# Design review: an antibody Fv against MIP18 family-like domain-containing protein

Target sequence: MSELPSKEALLEALKVVKDPEIPVNVVDLGLIYRLEVKEGGEVDIDMTLTSMGCPVQDMIQADAELACVQVEGVKKVNVEFVWSPPWSPAKMSEDGKKQMRMFGFNF

Starting Fv, numbered sequentially along each chain: VH: QVQLVQSGAEVKKPGASVKVSCKAFGYTSTRQFIHWVRQAPGQGLEWVGWIFILNGKANYAQKFQGRVTMTRDTSISTAYMELSRLRSDDTAVYYCARAPVIFNVLRIWGQGTMVTVSS VL: DIQMTQSPSSVSASVGDRVTIACRASESINSDLNWYQQRPGKAPQLLIYAASYSMSGVPSRFSGSGSGTDFTLTINSLQPEDFATYYCQQTYTTRFTFGGGTKLEIK

All structures and binding effects here were computed rather than measured.

## Round 1

Heavy-chain F33Y and light-chain Y92F altered rings that lay against target P55 and V56, and target M52, respectively. Introducing both gave no clear shift in predicted binding, and neither was kept. Y33 added a hydrogen bond to the target V56 backbone, while F92 retained its packing and backbone bond to target G53. The rings probably mattered more than their hydroxyls.

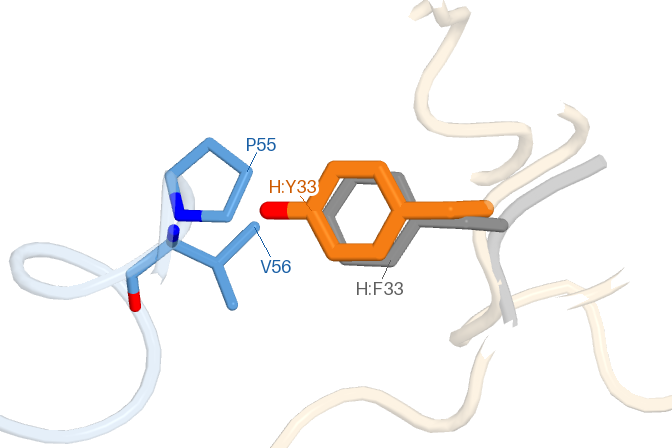
Heavy-chain F33Y beside target P55 and V56, with the old side chain gray, the new one orange and target residues blue. Only one of the repeated predictions is pictured each time, with dashes for its possible hydrogen bonds; the text counts only contacts that most of the models share.

## Round 2

Heavy-chain F103N replaced a ring nestled among target L29, T50, W87 and M100, while light-chain N30L replaced a residue grazing target P86. The prediction: a far worse binder, so both were discarded. No reliable bound structure emerged. Putting a small polar amide into a largely hydrophobic pocket was the likelier cause, though it was not tested alone.

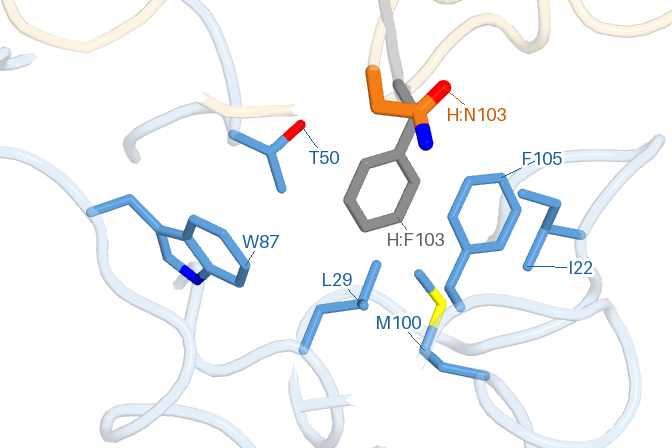
Heavy-chain F103N with target I22, L29, T50, W87, M100 and F105.

## Round 3

Light-chain Y53R and Y92N removed rings that rested on target P89 and F107, and target M52, respectively. The computed call was a loss, and the baseline stood. R53 reached only P89, N92 kept only the backbone bond to target G53, and heavy-chain V105 left target F105. These nonpolar patches probably preferred aromatic cover to polar groups.

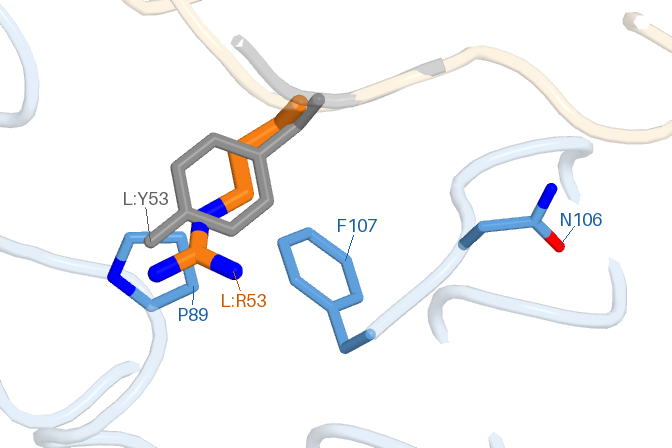
Light-chain Y53R with target P89, N106 and F107.

## Round 4

Heavy-chain Y27R replaced a tyrosine that touched target P20 and hydrogen-bonded to its backbone. Placed in the baseline, it left predicted binding about where it was and was not adopted. R27 made no lasting target contact, suggesting that the tyrosine's interactions had contributed little.

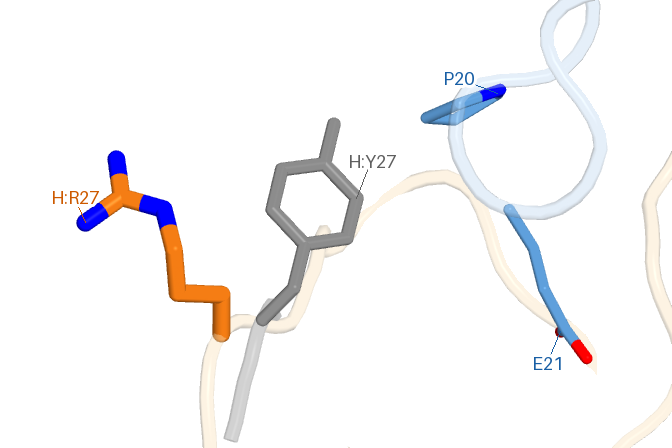
Heavy-chain Y27R with target P20 and E21.

## Round 5

Heavy-chain R98N and V101K changed two CDR-H3 residues: R98 had formed a salt bridge with target E21, and V101 had sat against target M59 and I60. The modelled reading was a probable loss in affinity, so both were dropped.

N98 offered E21 only a hydrogen bond, and heavy-chain R107 also lost its salt bridge there. K101 kept the backbone bond to target D19 and touched target D19, V56 and I60, but not M59. Weaker charge pairing, a charge beside hydrophobic residues, or both could have been responsible.

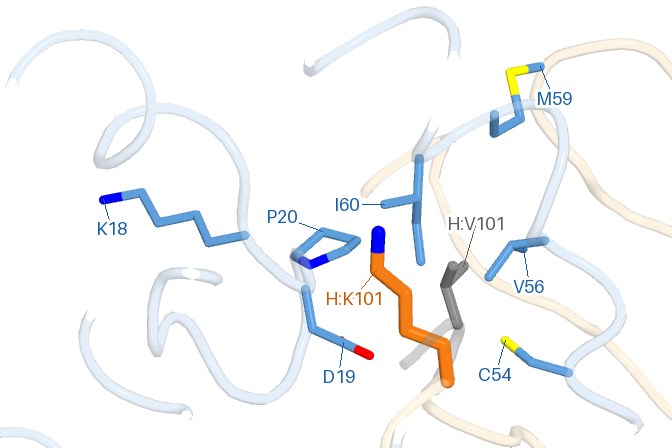
Heavy-chain V101K with target K18, D19, P20, C54, V56, M59 and I60.

## Round 6

Heavy-chain S29H and light-chain D32N changed residues that contacted target P20 and S51, respectively. Carrying both, the binder was expected to attach more firmly, and it became the baseline.

H29 stayed on P20, while N32 only brushed target T50 and S51. Heavy-chain V101 and F103 gained contacts with target V56 and I22, respectively, and light-chain S54 added a hydrogen bond to target N106. The larger histidine or the removed charge may have improved the overall fit, but neither was isolated.

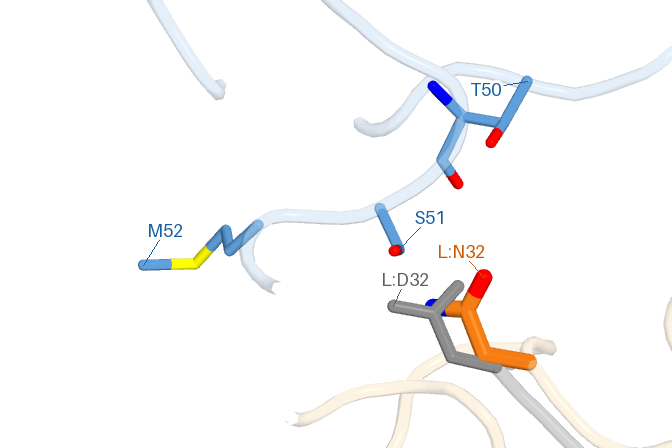
Light-chain D32N with target T50, S51 and M52.

## Round 7

Heavy-chain F52L shrank a side chain spanning target V56 and M59, and light-chain N32D restored the acid near target T50 and S51. Introducing them brought a predicted decline in binding, and the baseline held. L52 reached only M59, D32 settled against S51, and heavy-chain V101 lost target M59 and I60. Thinner hydrophobic cover and the returning charge were both plausible causes.

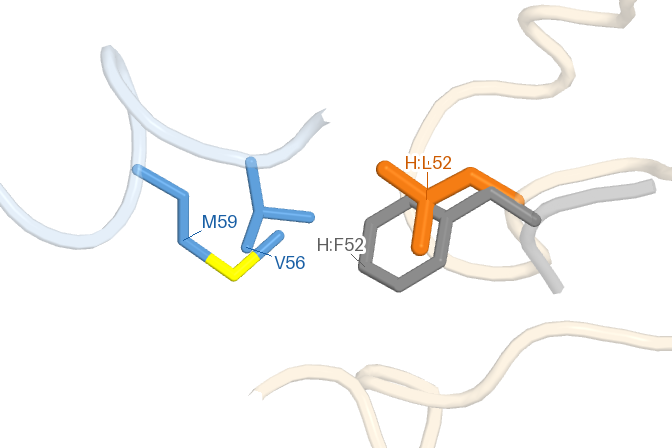
Heavy-chain F52L with target V56 and M59.

## Round 8

Heavy-chain H29V changed the residue on target P20, and heavy-chain V101R changed the one against target V56, M59 and I60. The computed result: a far worse binder, which was set aside.

V29 still touched P20. R101 gained a salt bridge to target D63 and a hydrogen bond to the target K18 backbone, but gave up M59 and I60. Neighboring heavy-chain I102 and F103 lost target L29 and W87, respectively. The new polar bonds apparently could not repay the disturbed packing, although H29V may have contributed.

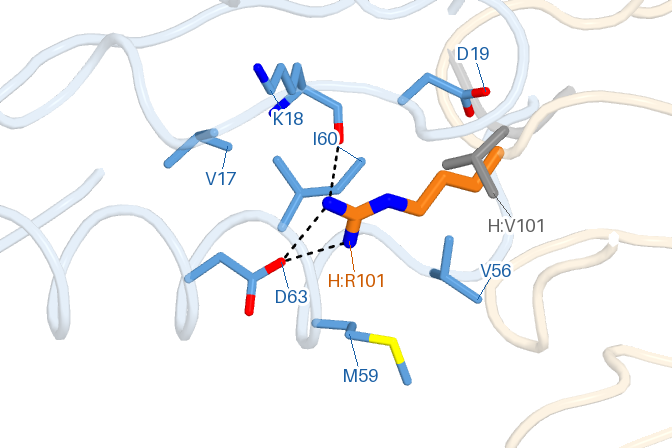
Heavy-chain V101R with target V17, K18, D19, V56, M59, I60 and D63.

## Round 9

Heavy-chain F52Y added a hydroxyl to the ring on target V56 and M59, while light-chain N32E replaced the amide skimming target T50 and S51. The predicted call was a loss, and neither was retained.

Y52 kept both contacts, and E32 hydrogen-bonded to S51 and the target M52 backbone. However, heavy-chain V101 lost M59 and heavy-chain I102 lost target L29, as in round 7. An acid at light-chain 32 may have unsettled CDR-H3, but both rounds also altered heavy-chain F52.

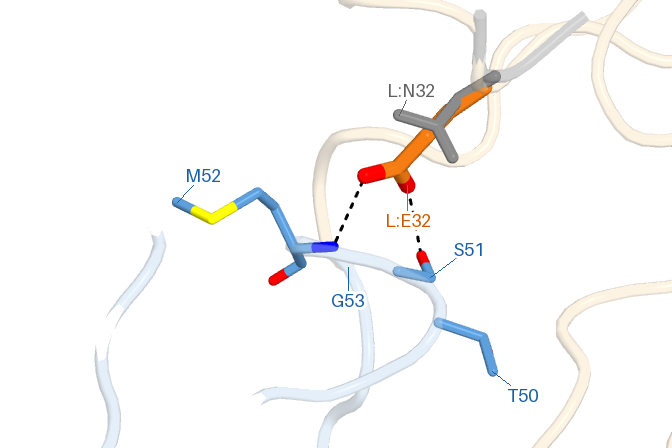
Light-chain N32E with target T50, S51, M52 and G53.

## Round 10

Heavy-chain V101I enlarged the residue against target V56, M59 and I60, and light-chain T94G removed a side chain touching target G53 and P55. In the baseline, they left modelled binding essentially unchanged and were not carried forward. I101 lay against target D19 and V56, keeping its backbone bond, while G94 only grazed G53. Heavy-chain 101 seemed to tolerate another branched hydrophobic residue.

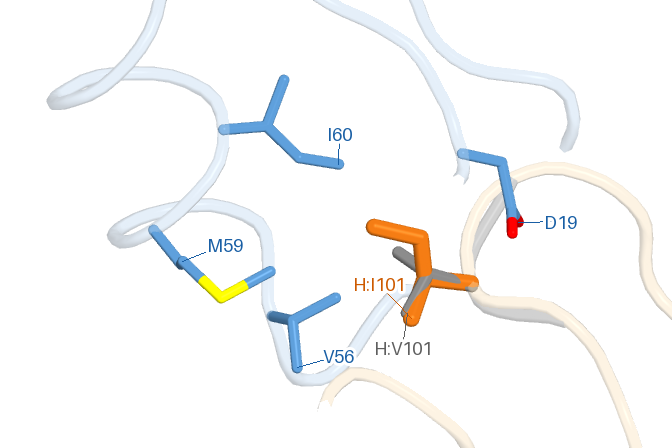
Heavy-chain V101I with target D19, V56, M59 and I60.

## Round 11

Heavy-chain I34M changed a CDR-H1 residue with no persistent target contact. The prediction read as a probable loss in affinity, so isoleucine stayed. M34 also made no lasting contact, while light-chain S54 lost a hydrogen bond to target N106 and light-chain N32 gained packing against target S51. These small shifts did not clearly explain the result.

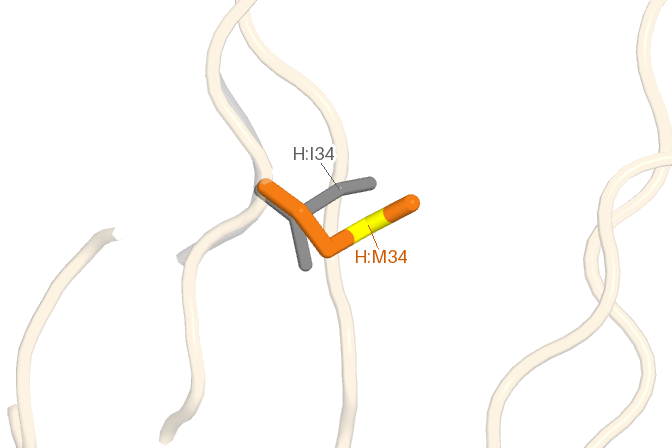
Heavy-chain I34M, with no target residue close enough to draw.

## Round 12

Heavy-chain Q32Y replaced another CDR-H1 residue lacking a stable target contact. With it, the binder was predicted to attach more firmly, and this became the baseline.

Y32 lay against target E21, heavy-chain H29 gained a hydrogen bond to E21, and heavy-chain I102 reached target L31. The ring probably helped enclose and orient the glutamate, outweighing the loss of its salt bridge with heavy-chain R107.

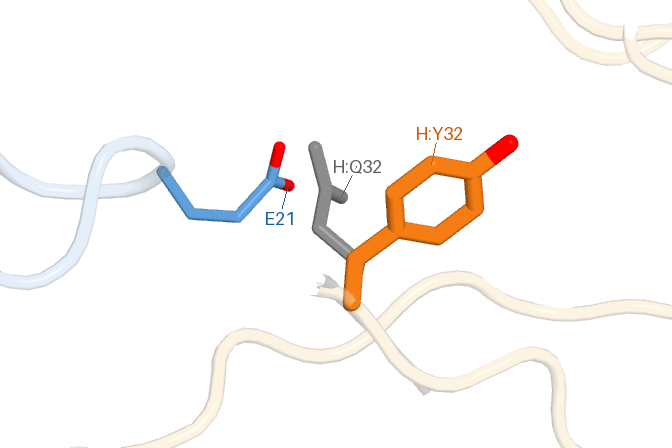
Heavy-chain Q32Y with target E21.

## Round 13

Light-chain F96W enlarged a CDR-L3 ring that had no regular contact with the target. Introducing it improved predicted binding, and it joined the baseline. W96 made no steady contact either, and light-chain T94 loosened from target G53 and P55. The contacts did not explain the gain; better packing between the antibody chains was one possibility.

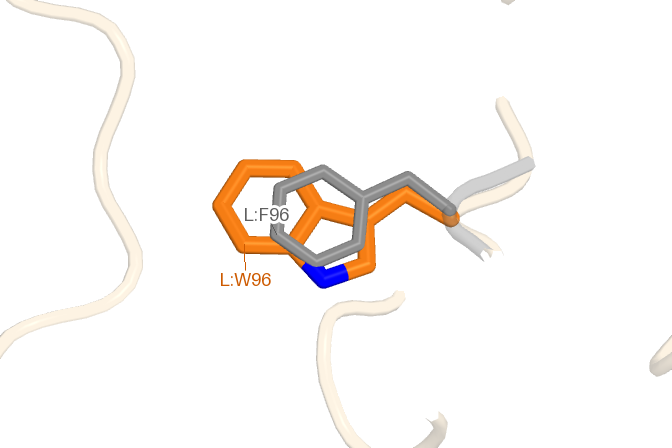
Light-chain F96W, with no target residue close enough to draw.

## Round 14

Heavy-chain F103A removed the ring among target I22, L29, T50, W87 and M100, while light-chain T94V changed a residue just brushing target G53 and P55. The modelled outcome: a far worse binder, so neither was kept.

A103 merely skimmed target I22 and F105, and V94 grazed G53. Together with round 2, this pointed to the emptied pocket as the likely cause, although both rounds included a second substitution.

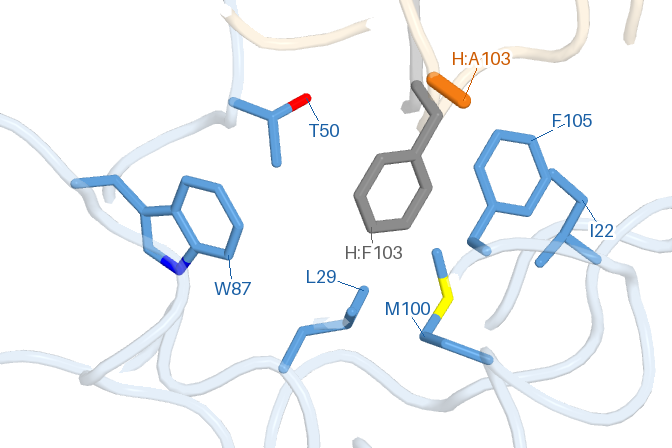
Heavy-chain F103A with target I22, L29, T50, W87, M100 and F105.

## Round 15

Heavy-chain H29Y replaced a histidine that touched target P20 and E21 and hydrogen-bonded to E21. Light-chain S54Q changed a residue whose backbone paired with that of target N106. The computed call was a loss, leaving the baseline in place.

Q54 preserved the backbone bond. Y29 kept the packing but lost the hydrogen bond, and heavy-chain Y32 slipped off E21, suggesting that the larger ring disrupted the arrangement around the glutamate.

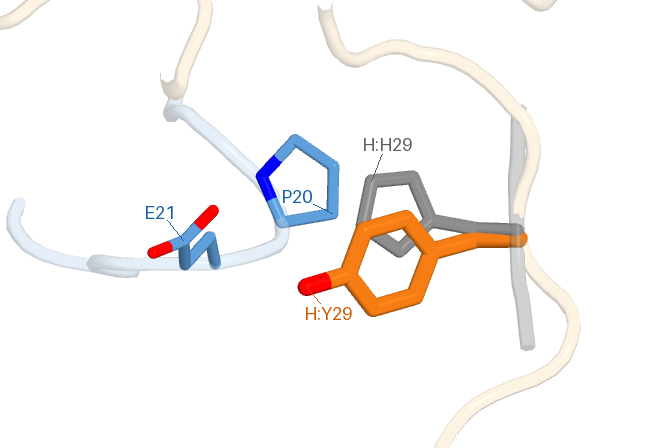
Heavy-chain H29Y with target P20 and E21.

## Round 16

Heavy-chain H29T replaced the same partner of target P20 and E21, while heavy-chain A58T changed a residue without lasting target contact. Placed in the baseline, they shifted predicted binding unfavorably and were dropped.

T29 reached only P20, and T58 formed no stable contact. Heavy-chain Y32 again lost E21, although heavy-chain R107 regained its salt bridge. Threonine was probably too short to reproduce the histidine's hydrogen bond.

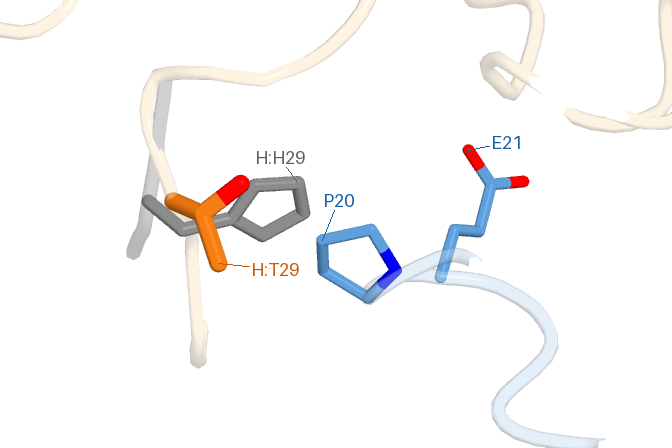
Heavy-chain H29T with target P20 and E21.

## Round 17

Heavy-chain Y32R exchanged the ring against target E21 for a positive side chain. The computed reading was a probable loss in affinity, and tyrosine stayed. R32 hardly touched E21 and formed no salt bridge, while heavy-chain H29 lost its hydrogen bond and heavy-chain I102 lost target L31. Shape appeared to matter more here than opposite charge.

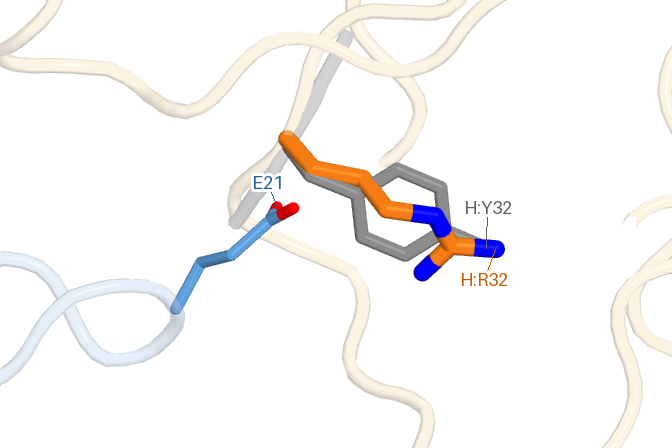
Heavy-chain Y32R with target E21.

## What the predictions favored

The best design carried heavy-chain S29H and Q32Y with light-chain D32N and F96W. It had a confidently modelled interface and was predicted to bind far better than the start.

Final Fv: VH: QVQLVQSGAEVKKPGASVKVSCKAFGYTHTRYFIHWVRQAPGQGLEWVGWIFILNGKANYAQKFQGRVTMTRDTSISTAYMELSRLRSDDTAVYYCARAPVIFNVLRIWGQGTMVTVSS VL: DIQMTQSPSSVSASVGDRVTIACRASESINSNLNWYQQRPGKAPQLLIYAASYSMSGVPSRFSGSGSGTDFTLTINSLQPEDFATYYCQQTYTTRWTFGGGTKLEIK

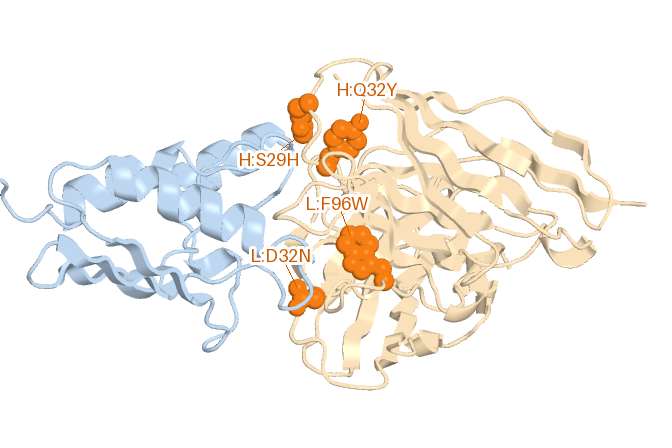
The final complex, with the target pale blue, the binder pale orange and the substituted side chains as orange spheres.

The predictions favored a hydrophobic CDR-H3 tip. Heavy-chain F103 filled the pocket lined by target I22, L29, T50, W87 and M100, while branched residues at heavy-chain 101 and 102 combined nonpolar packing with backbone bonds to target D19. Target E21 was best served by three heavy-chain partners: a hydrogen-bonding histidine at 29, a tyrosine ring at 32 and a salt-bridging arginine at 98.

Around these, the favored design kept aromatic rings at heavy-chain 33 and 52 over target P55, V56 and M59, at light-chain 53 over target P89 and F107, and at light-chain 92 over target M52. Neutral asparagine appeared preferable at light-chain 32, on evidence from paired substitutions only. Heavy-chain I34 and light-chain W96 were favored without steady target contact.

The predictions argued against shrinking heavy-chain F103, charging heavy-chain 101, replacing the heavy-chain H29 and Y32 pair, or adding polar bonds at the expense of CDR-H3 packing.